Side-chain swaps in a nanobody directed at BolA

The helical face of the cell division protein BolA poses a problem of mixed chemistry. Leucine, proline and methionine lie among acidic, basic and neutral polar residues, so a binder must cover nonpolar surface without stranding the polar groups beside it. The binder here is a 123-residue nanobody, numbered sequentially along its chain.

Target sequence: MTSEEIEQLVQDSLDLAEVRVSLEGGHASVIAVSERFADMSRVKKQQLVYGPLKPMITSGELHAVSIKTYTPVEWQRQKKLGMLS

Starting nanobody: QVQLQESGGGLVQAGGSLRLSCAASERTSNLNAMGWFRQAPGREREFLAQIFWKVGRAYYAESVKDRTTISRDNAKNTVYLEMNNLNADDTGIYFCAAQVFDESSPAGWVDYWGQGTQVTVSS

The two are predicted to dock like this:
């Protein structure tokens, strides 16, 4: 699967404000943005985003997943930090 | 708790079509997806199709993609499966499934299954 296909799957499943996925050697790095995360624990945010990806982990298509979650405000702040560095 | 009720199974002629429905017992804002699986005698349960409830987008197993349609009626909390051009290999028990994210559950994601409906394809 391509990174775009994984993005579409996660977006279709969770209806997030934004999803970004990069793939490197069986490792998917996922950025998920949603207002929903404001009221969720760290564990629940990880569980939510991991769910759509679990079949690919089970099948061996993905060896590892890194998930970062942000509210839209946090994400705008994170993007500004990336621009400065 | 979600309860699922399949209907529409039975005997079908080879070359014919199956049309199944599955109603969820209650509307929940946490419903993520509904889908269909089947299990032939002596085989493992096989994914057929799912539909993501909020966006209405369908995903299909490659083996049945060309002759299968999943759809939903959001108002009735009901998912439908249509499969055409049936053959003997399509005989089995067809299960409806629903996926819910429950923040109160330790695992987060919870799957619900129907009892299954038998589909038998005759020559």

Every structure and outcome below comes from computer prediction, and none from measurement. Each candidate is made from, and compared with, the best design so far, called the template.

1. F101L shrinks a CDR3 residue whose ring rests against the target's Met40, Lys44, Gln47 and Leu48. Applied to the starting nanobody, the swap is predicted to be detrimental to binding, and it is dropped. The variant cannot be placed reliably on the target, so the starting arrangement may depend on the ring's broad surface.

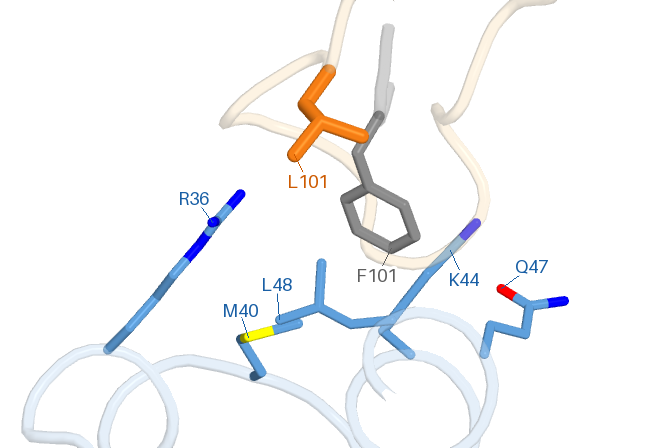
F101L, laid onto the earlier design's pose near the target's Arg36, Met40, Lys44, Gln47 and Leu48, with the old side chain gray, the new one orange and target residues blue. Only one of the repeated predictions is pictured each time, with dashes for its possible hydrogen bonds; only those that persist from model to model count as bonds in the text.

2. V110S puts a hydroxyl at a CDR3 position where valine makes no lasting contact with the target. Adding it should make binding tighter, and the candidate becomes the template. Ser110 also stays clear of the target, but the nanobody shifts. Its framework Phe37 now meets the target's Pro55, and its Phe47 meets Pro55 and Met56, while its Lys54, Tyr59 and Phe101 lose nonpolar contact with Asp15, Asp12 and Met40, respectively. The benefit seems indirect, perhaps arising from the way the loop settles.

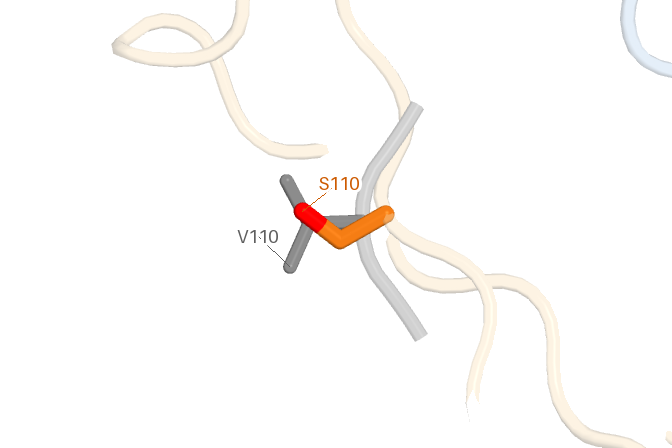
V110S, with no target residue near enough to be drawn.

3. E103L replaces a CDR3 glutamate that hydrogen-bonds through its backbone to the target's Lys44. Relative to the template, it greatly weakens the predicted association and is discarded. No dependable binding geometry emerges. Leucine has the same backbone groups, so that bond alone does not explain the loss; the acidic side chain may suit the nearby lysine or help shape the loop.

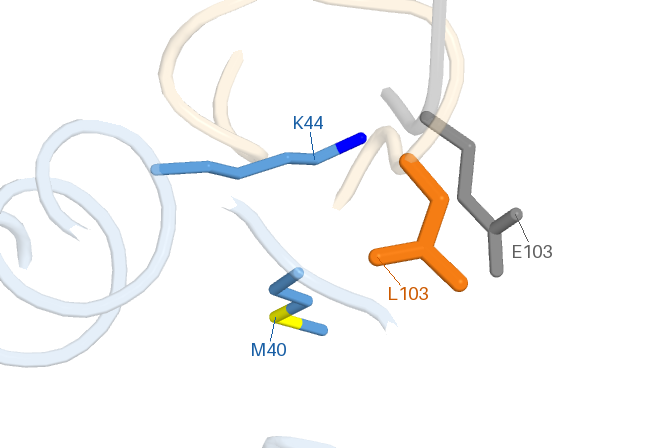
E103L beside the target's Met40 and Lys44.

4. S105G+P106Y+G108P remodels a CDR3 stretch that only brushes the target: Ser105 at Lys44, Pro106 at Lys44 and Gln47, and Gly108 at Lys44 and Leu48. The result is likely a poorer binder, and the template stands. Gly105 and Tyr106 remain marginal, while Pro108 settles against the target's Gln47 and Leu48, and Trp109 reaches Gly51. However, the binder's Phe47 leaves Pro55 and Met56, and its Phe52 leaves Asp12. Moving a proline and a glycine plausibly reshapes the loop at the expense of distant contacts.

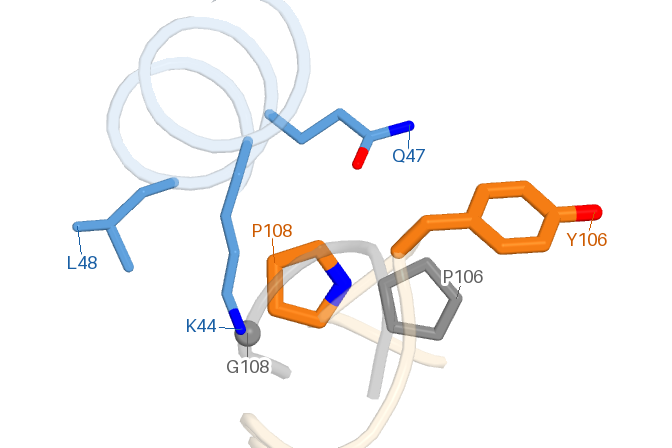
G108P and P106Y near the target's Lys44, Gln47 and Leu48.

5. N32T+Y59F+W109R alters all three CDRs. Asn32 hydrogen-bonds to the target's Ser13; Tyr59 lies against Leu9 and bonds to its backbone and to Asp12; Trp109 covers Leu14, Leu48 and Pro52 and bonds to the Leu48 backbone. Its predicted binding is judged far worse than the template's, and it is set aside. The model finds no trustworthy placement. Removing the tyrosine hydroxyl and putting a charge on a nonpolar patch are both plausible causes, but no swap is tested alone.

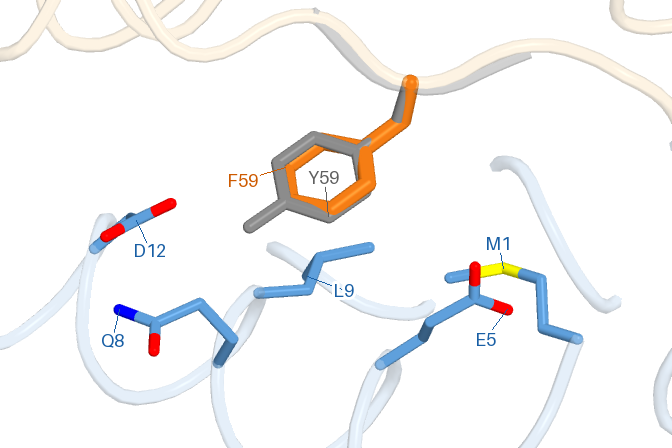
Y59F, laid onto the earlier design's pose, with the target's Met1, Glu5, Gln8, Leu9 and Asp12.

6. V55N+A107L+W109Y changes Val55 in CDR2, which touches the target's Asp12, along with Ala107, which touches Gln47, and Trp109 on its nonpolar patch. Set against the template, this variant is a much weaker binder in the model and is not kept. Its position on the target is uncertain. Tyrosine may fill the tryptophan's place poorly, or leucine may crowd Gln47, but the three effects cannot be separated.

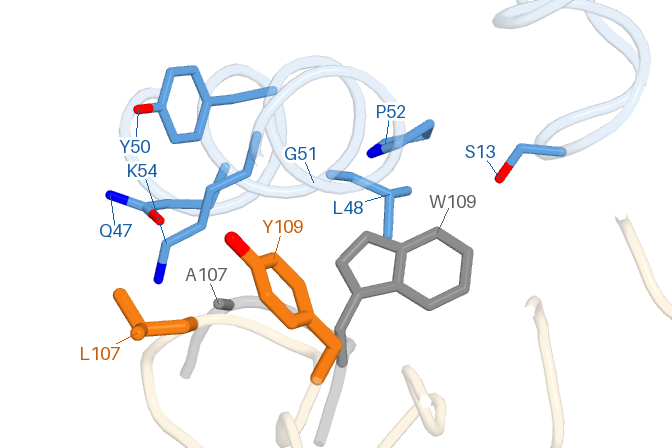
W109Y and A107L among target residues including Gln47, Leu48, Gly51 and Pro52.

7. D111Y replaces the CDR3 aspartate that forms a salt bridge with the target's Lys54. The swap is predicted to be detrimental to binding, so Asp111 stays. Tyr111 merely grazes the target's Gly51, and the binder's Phe37 loses Pro55. The ring apparently offers too little to make up for the ion pair.

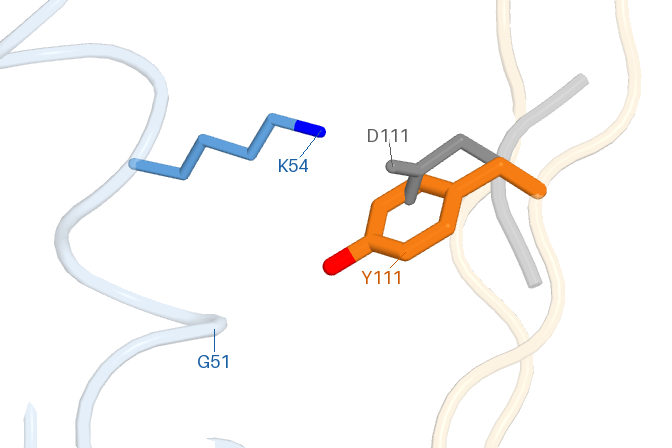
D111Y near the target's Gly51 and Lys54.

8. P106D puts an acid in place of the proline that skims the target's Lys44 and Gln47. Adding it should make binding weaker, and it is not retained. Asp106 only brushes Lys44, forming no salt bridge. Trp109 gains the target's Gly51, and the binder's Glu62 moves away from the like-charged Glu61, but Phe47 loses Met56 and Tyr59 loses its hydrogen bond to Asp12. The cost seems to lie in how this particular template readjusts.

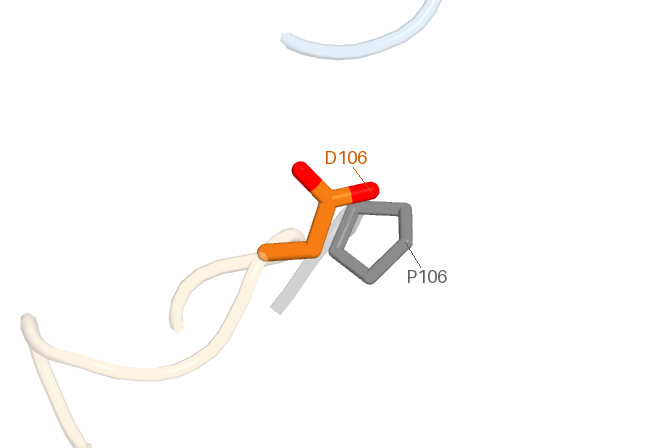
P106D, with no target residue within drawing range.

9. Q99L removes a CDR3 amide that hydrogen-bonds to the backbone of the target's Gly51. The swap sharply weakens the predicted association, and the template is unchanged. The complex is no longer modelled with confidence. Leucine is similar in size but has no side-chain donor, which probably leaves the target's backbone without its partner.

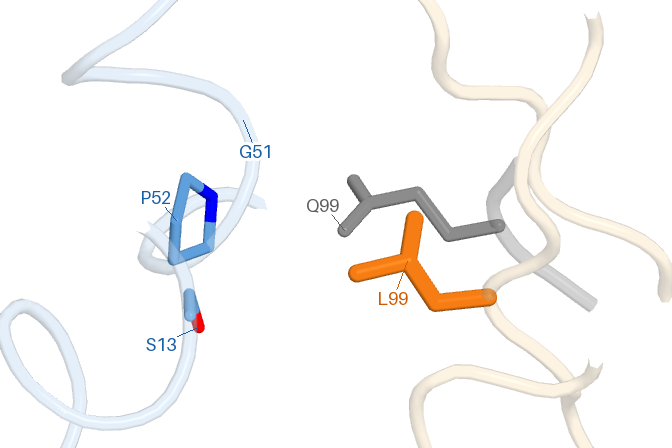
Q99L with the target's Ser13, Gly51 and Pro52.

10. D111E lengthens by one methylene the acid paired with the target's Lys54. This is likely a far poorer binder than the template, and it is dropped. No reliable complex is obtained, although the charge is preserved. Together with D111Y, this suggests that aspartate's short reach matters, whether to the salt bridge or to the loop's shape, though the contacts do not explain why glutamate fares worse than tyrosine.

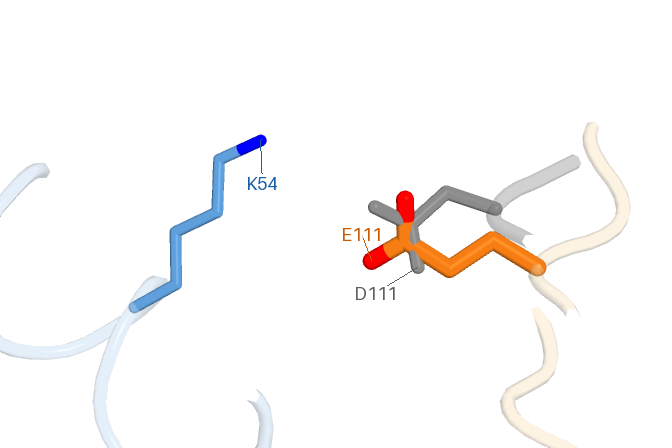
D111E beside the target's Lys54.

11. F52L+F101L+A107S trims two rings and adds a hydroxyl. Phe52 in CDR2 lies against the target's Leu9, Asp12 and Ser13, Phe101 by now rests only on Leu48, and Ala107 touches Gln47. Predicted binding is judged far better, and the candidate becomes the template. Leu52 keeps Leu9 and Asp12, Ser107 keeps Gln47, and Leu101 lightly touches Leu14, Arg36 and Leu48. Trp109 gains Gly51, while Phe37 loses Pro55 and Tyr59 its bond to Asp12. Smaller side chains may let the nanobody seat better, but no single swap can take the credit. F101L was unfavorable in the starting design, so its effect may depend on the shifted pose or its companion swaps.

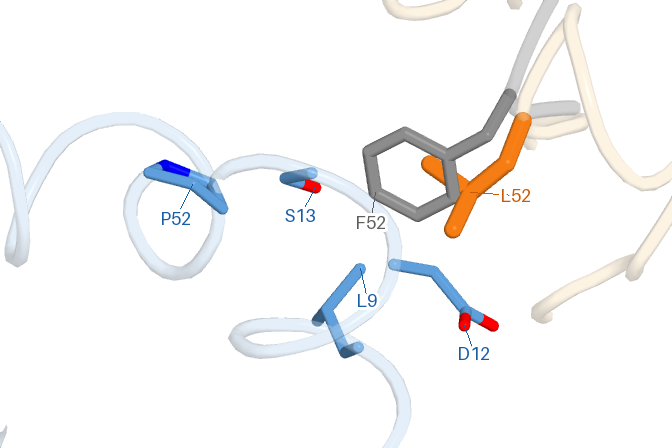
F52L with the target's Leu9, Asp12, Ser13 and Pro52.

12. V55T exchanges a methyl for a hydroxyl on the residue touching the target's Asp12. Set against the template, the variant is a roughly equivalent binder in the model, and valine stays. Thr55 makes the same contact, presumably because the two side chains share a branched shape.

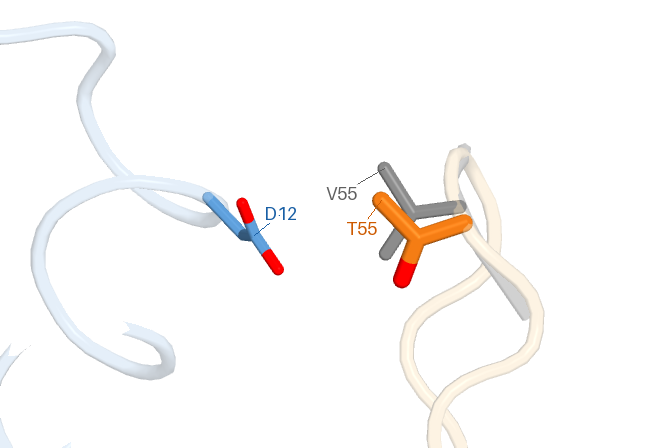
V55T next to the target's Asp12.

13. N32L+S105H+S107G replaces three small polar residues. Asn32 touches and hydrogen-bonds to the target's Ser13, the Ser105 backbone bonds to Lys44, and Ser107 lies against Gln47. The combination is predicted to be highly detrimental to binding and is discarded. The nanobody finds no well-defined position. Leucine cannot reproduce the asparagine's hydrogen bond, but added bulk at 105 or flexibility at 107 could equally be responsible.

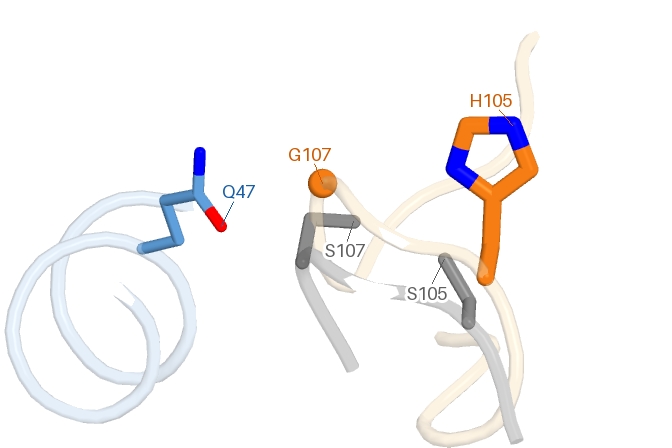
S107G and S105H near the target's Gln47.

14. P106L replaces a proline that now just grazes the target's Lys44. Adding it should leave binding about the same, and the template stands. Leu106 is equally peripheral, so its nonpolar side chain probably finds little to cover.

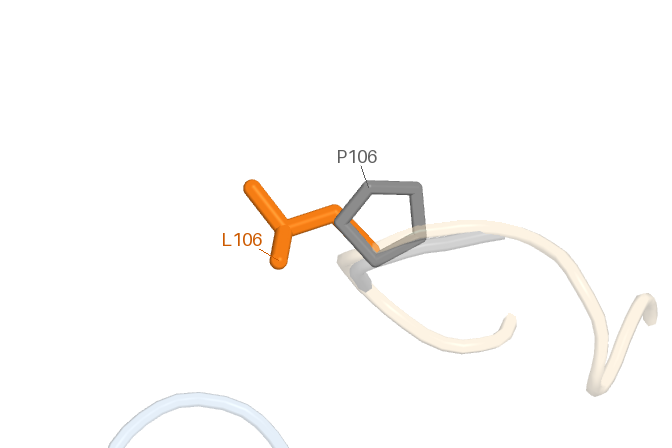
P106L, with no target residue close enough to appear.

15. L52F+P106L+S110T changes Leu52, which contacts the target's Leu9 and Asp12, the peripheral Pro106, and Ser110, which has no stable target contact. The swaps greatly weaken the predicted association and are not kept. Phe52 touches only Leu9, Leu106 still grazes Lys44, and Thr110 stays off the target. Since P106L alone is neutral, suspicion falls on the restored ring or on threonine, which is branched like the original Val110.

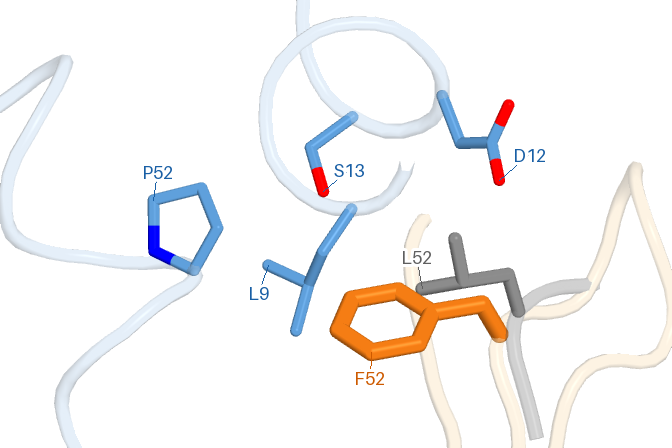
L52F with the target's Leu9, Asp12, Ser13 and Pro52.

16. P106D again places an acid where proline skims the target's Lys44, this time in the newer template. The variant is likely on par with it, and proline stays. Asp106 makes only the same faint contact. The earlier penalty came with the loss of Tyr59's bond to Asp12, which this template already lacks, and that may partly explain the difference.

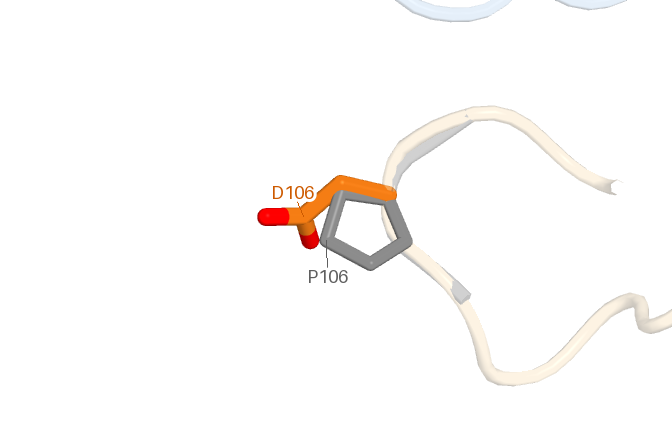
P106D, with no target residue near enough to show.

17. L52G removes the side chain that lies against the target's Leu9 and Asp12. Predicted binding is judged about equivalent, and the template is retained. Gly52 makes no lasting contact, but the binder's Gln50 now meets the target's Met56, its Arg57 hydrogen-bonds to Gln8, and its Glu62 no longer presses against Glu61. These adjustments may compensate, suggesting that position 52 need not be filled.

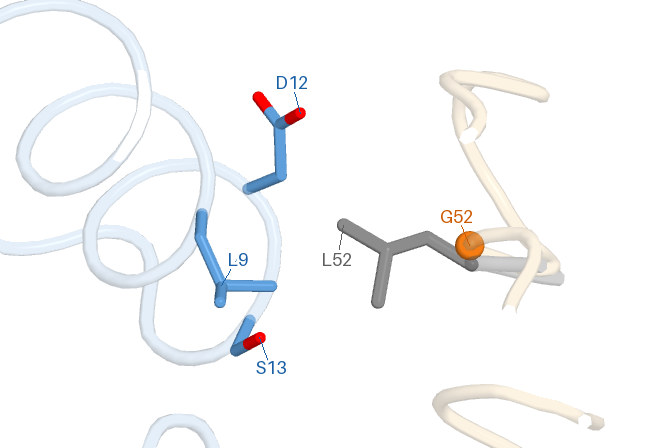
L52G with the target's Leu9, Asp12 and Ser13.

The best design overall is candidate 11, which carries F52L+F101L+A107S+V110S. It is predicted to bind far better than the starting nanobody, although its modelled interface is only moderately confident.

Final nanobody: QVQLQESGGGLVQAGGSLRLSCAASERTSNLNAMGWFRQAPGREREFLAQILWKVGRAYYAESVKDRTTISRDNAKNTVYLEMNNLNADDTGIYFCAAQVLDESSPSGWSDYWGQGTQVTVSS

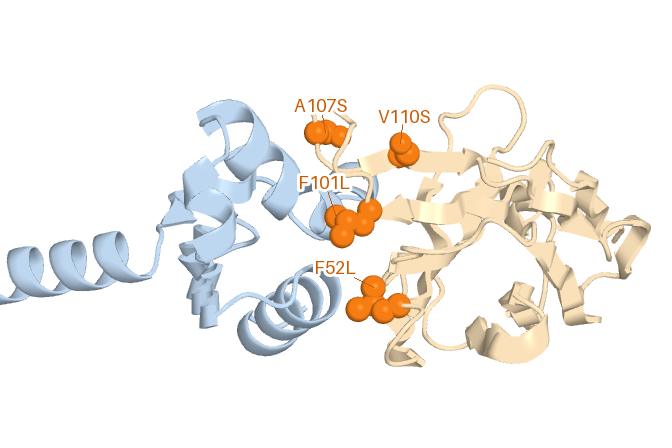
The final complex, with the target pale blue, the binder pale orange and the side chains that differ from the start as orange spheres.

The predictions favor a binder that covers this target's nonpolar patches and surrounds them with well-fitted polar groups. Trp109 spans the target's Leu14, Leu48, Gly51 and Pro52, framework Phe47 covers Pro55, Met56 and Ser59, and Tyr59 covers Met1, Leu9 and Met56. Around these aromatics, Asn32 bonds to the target's Ser13 and Arg57 pairs with Asp12. Their roles rest on modelled contacts, since none was swapped alone. Single swaps give firmer support for an amide at 99 facing the target's Gly51 backbone, glutamate at 103 near its Lys44, aspartate at 111 opposite its Lys54, and serine rather than valine at 110.

The predictions also favor leucines at 52 and 101 with serine at 107, as a set. In that setting, 52 tolerates glycine, 55 threonine, and 106 leucine or aspartate, all without gain. They disfavor leucine at 99 or 103, a longer or aromatic residue at 111, and the tested combinations that replace Trp109 or Asn32 or relocate the CDR3 proline.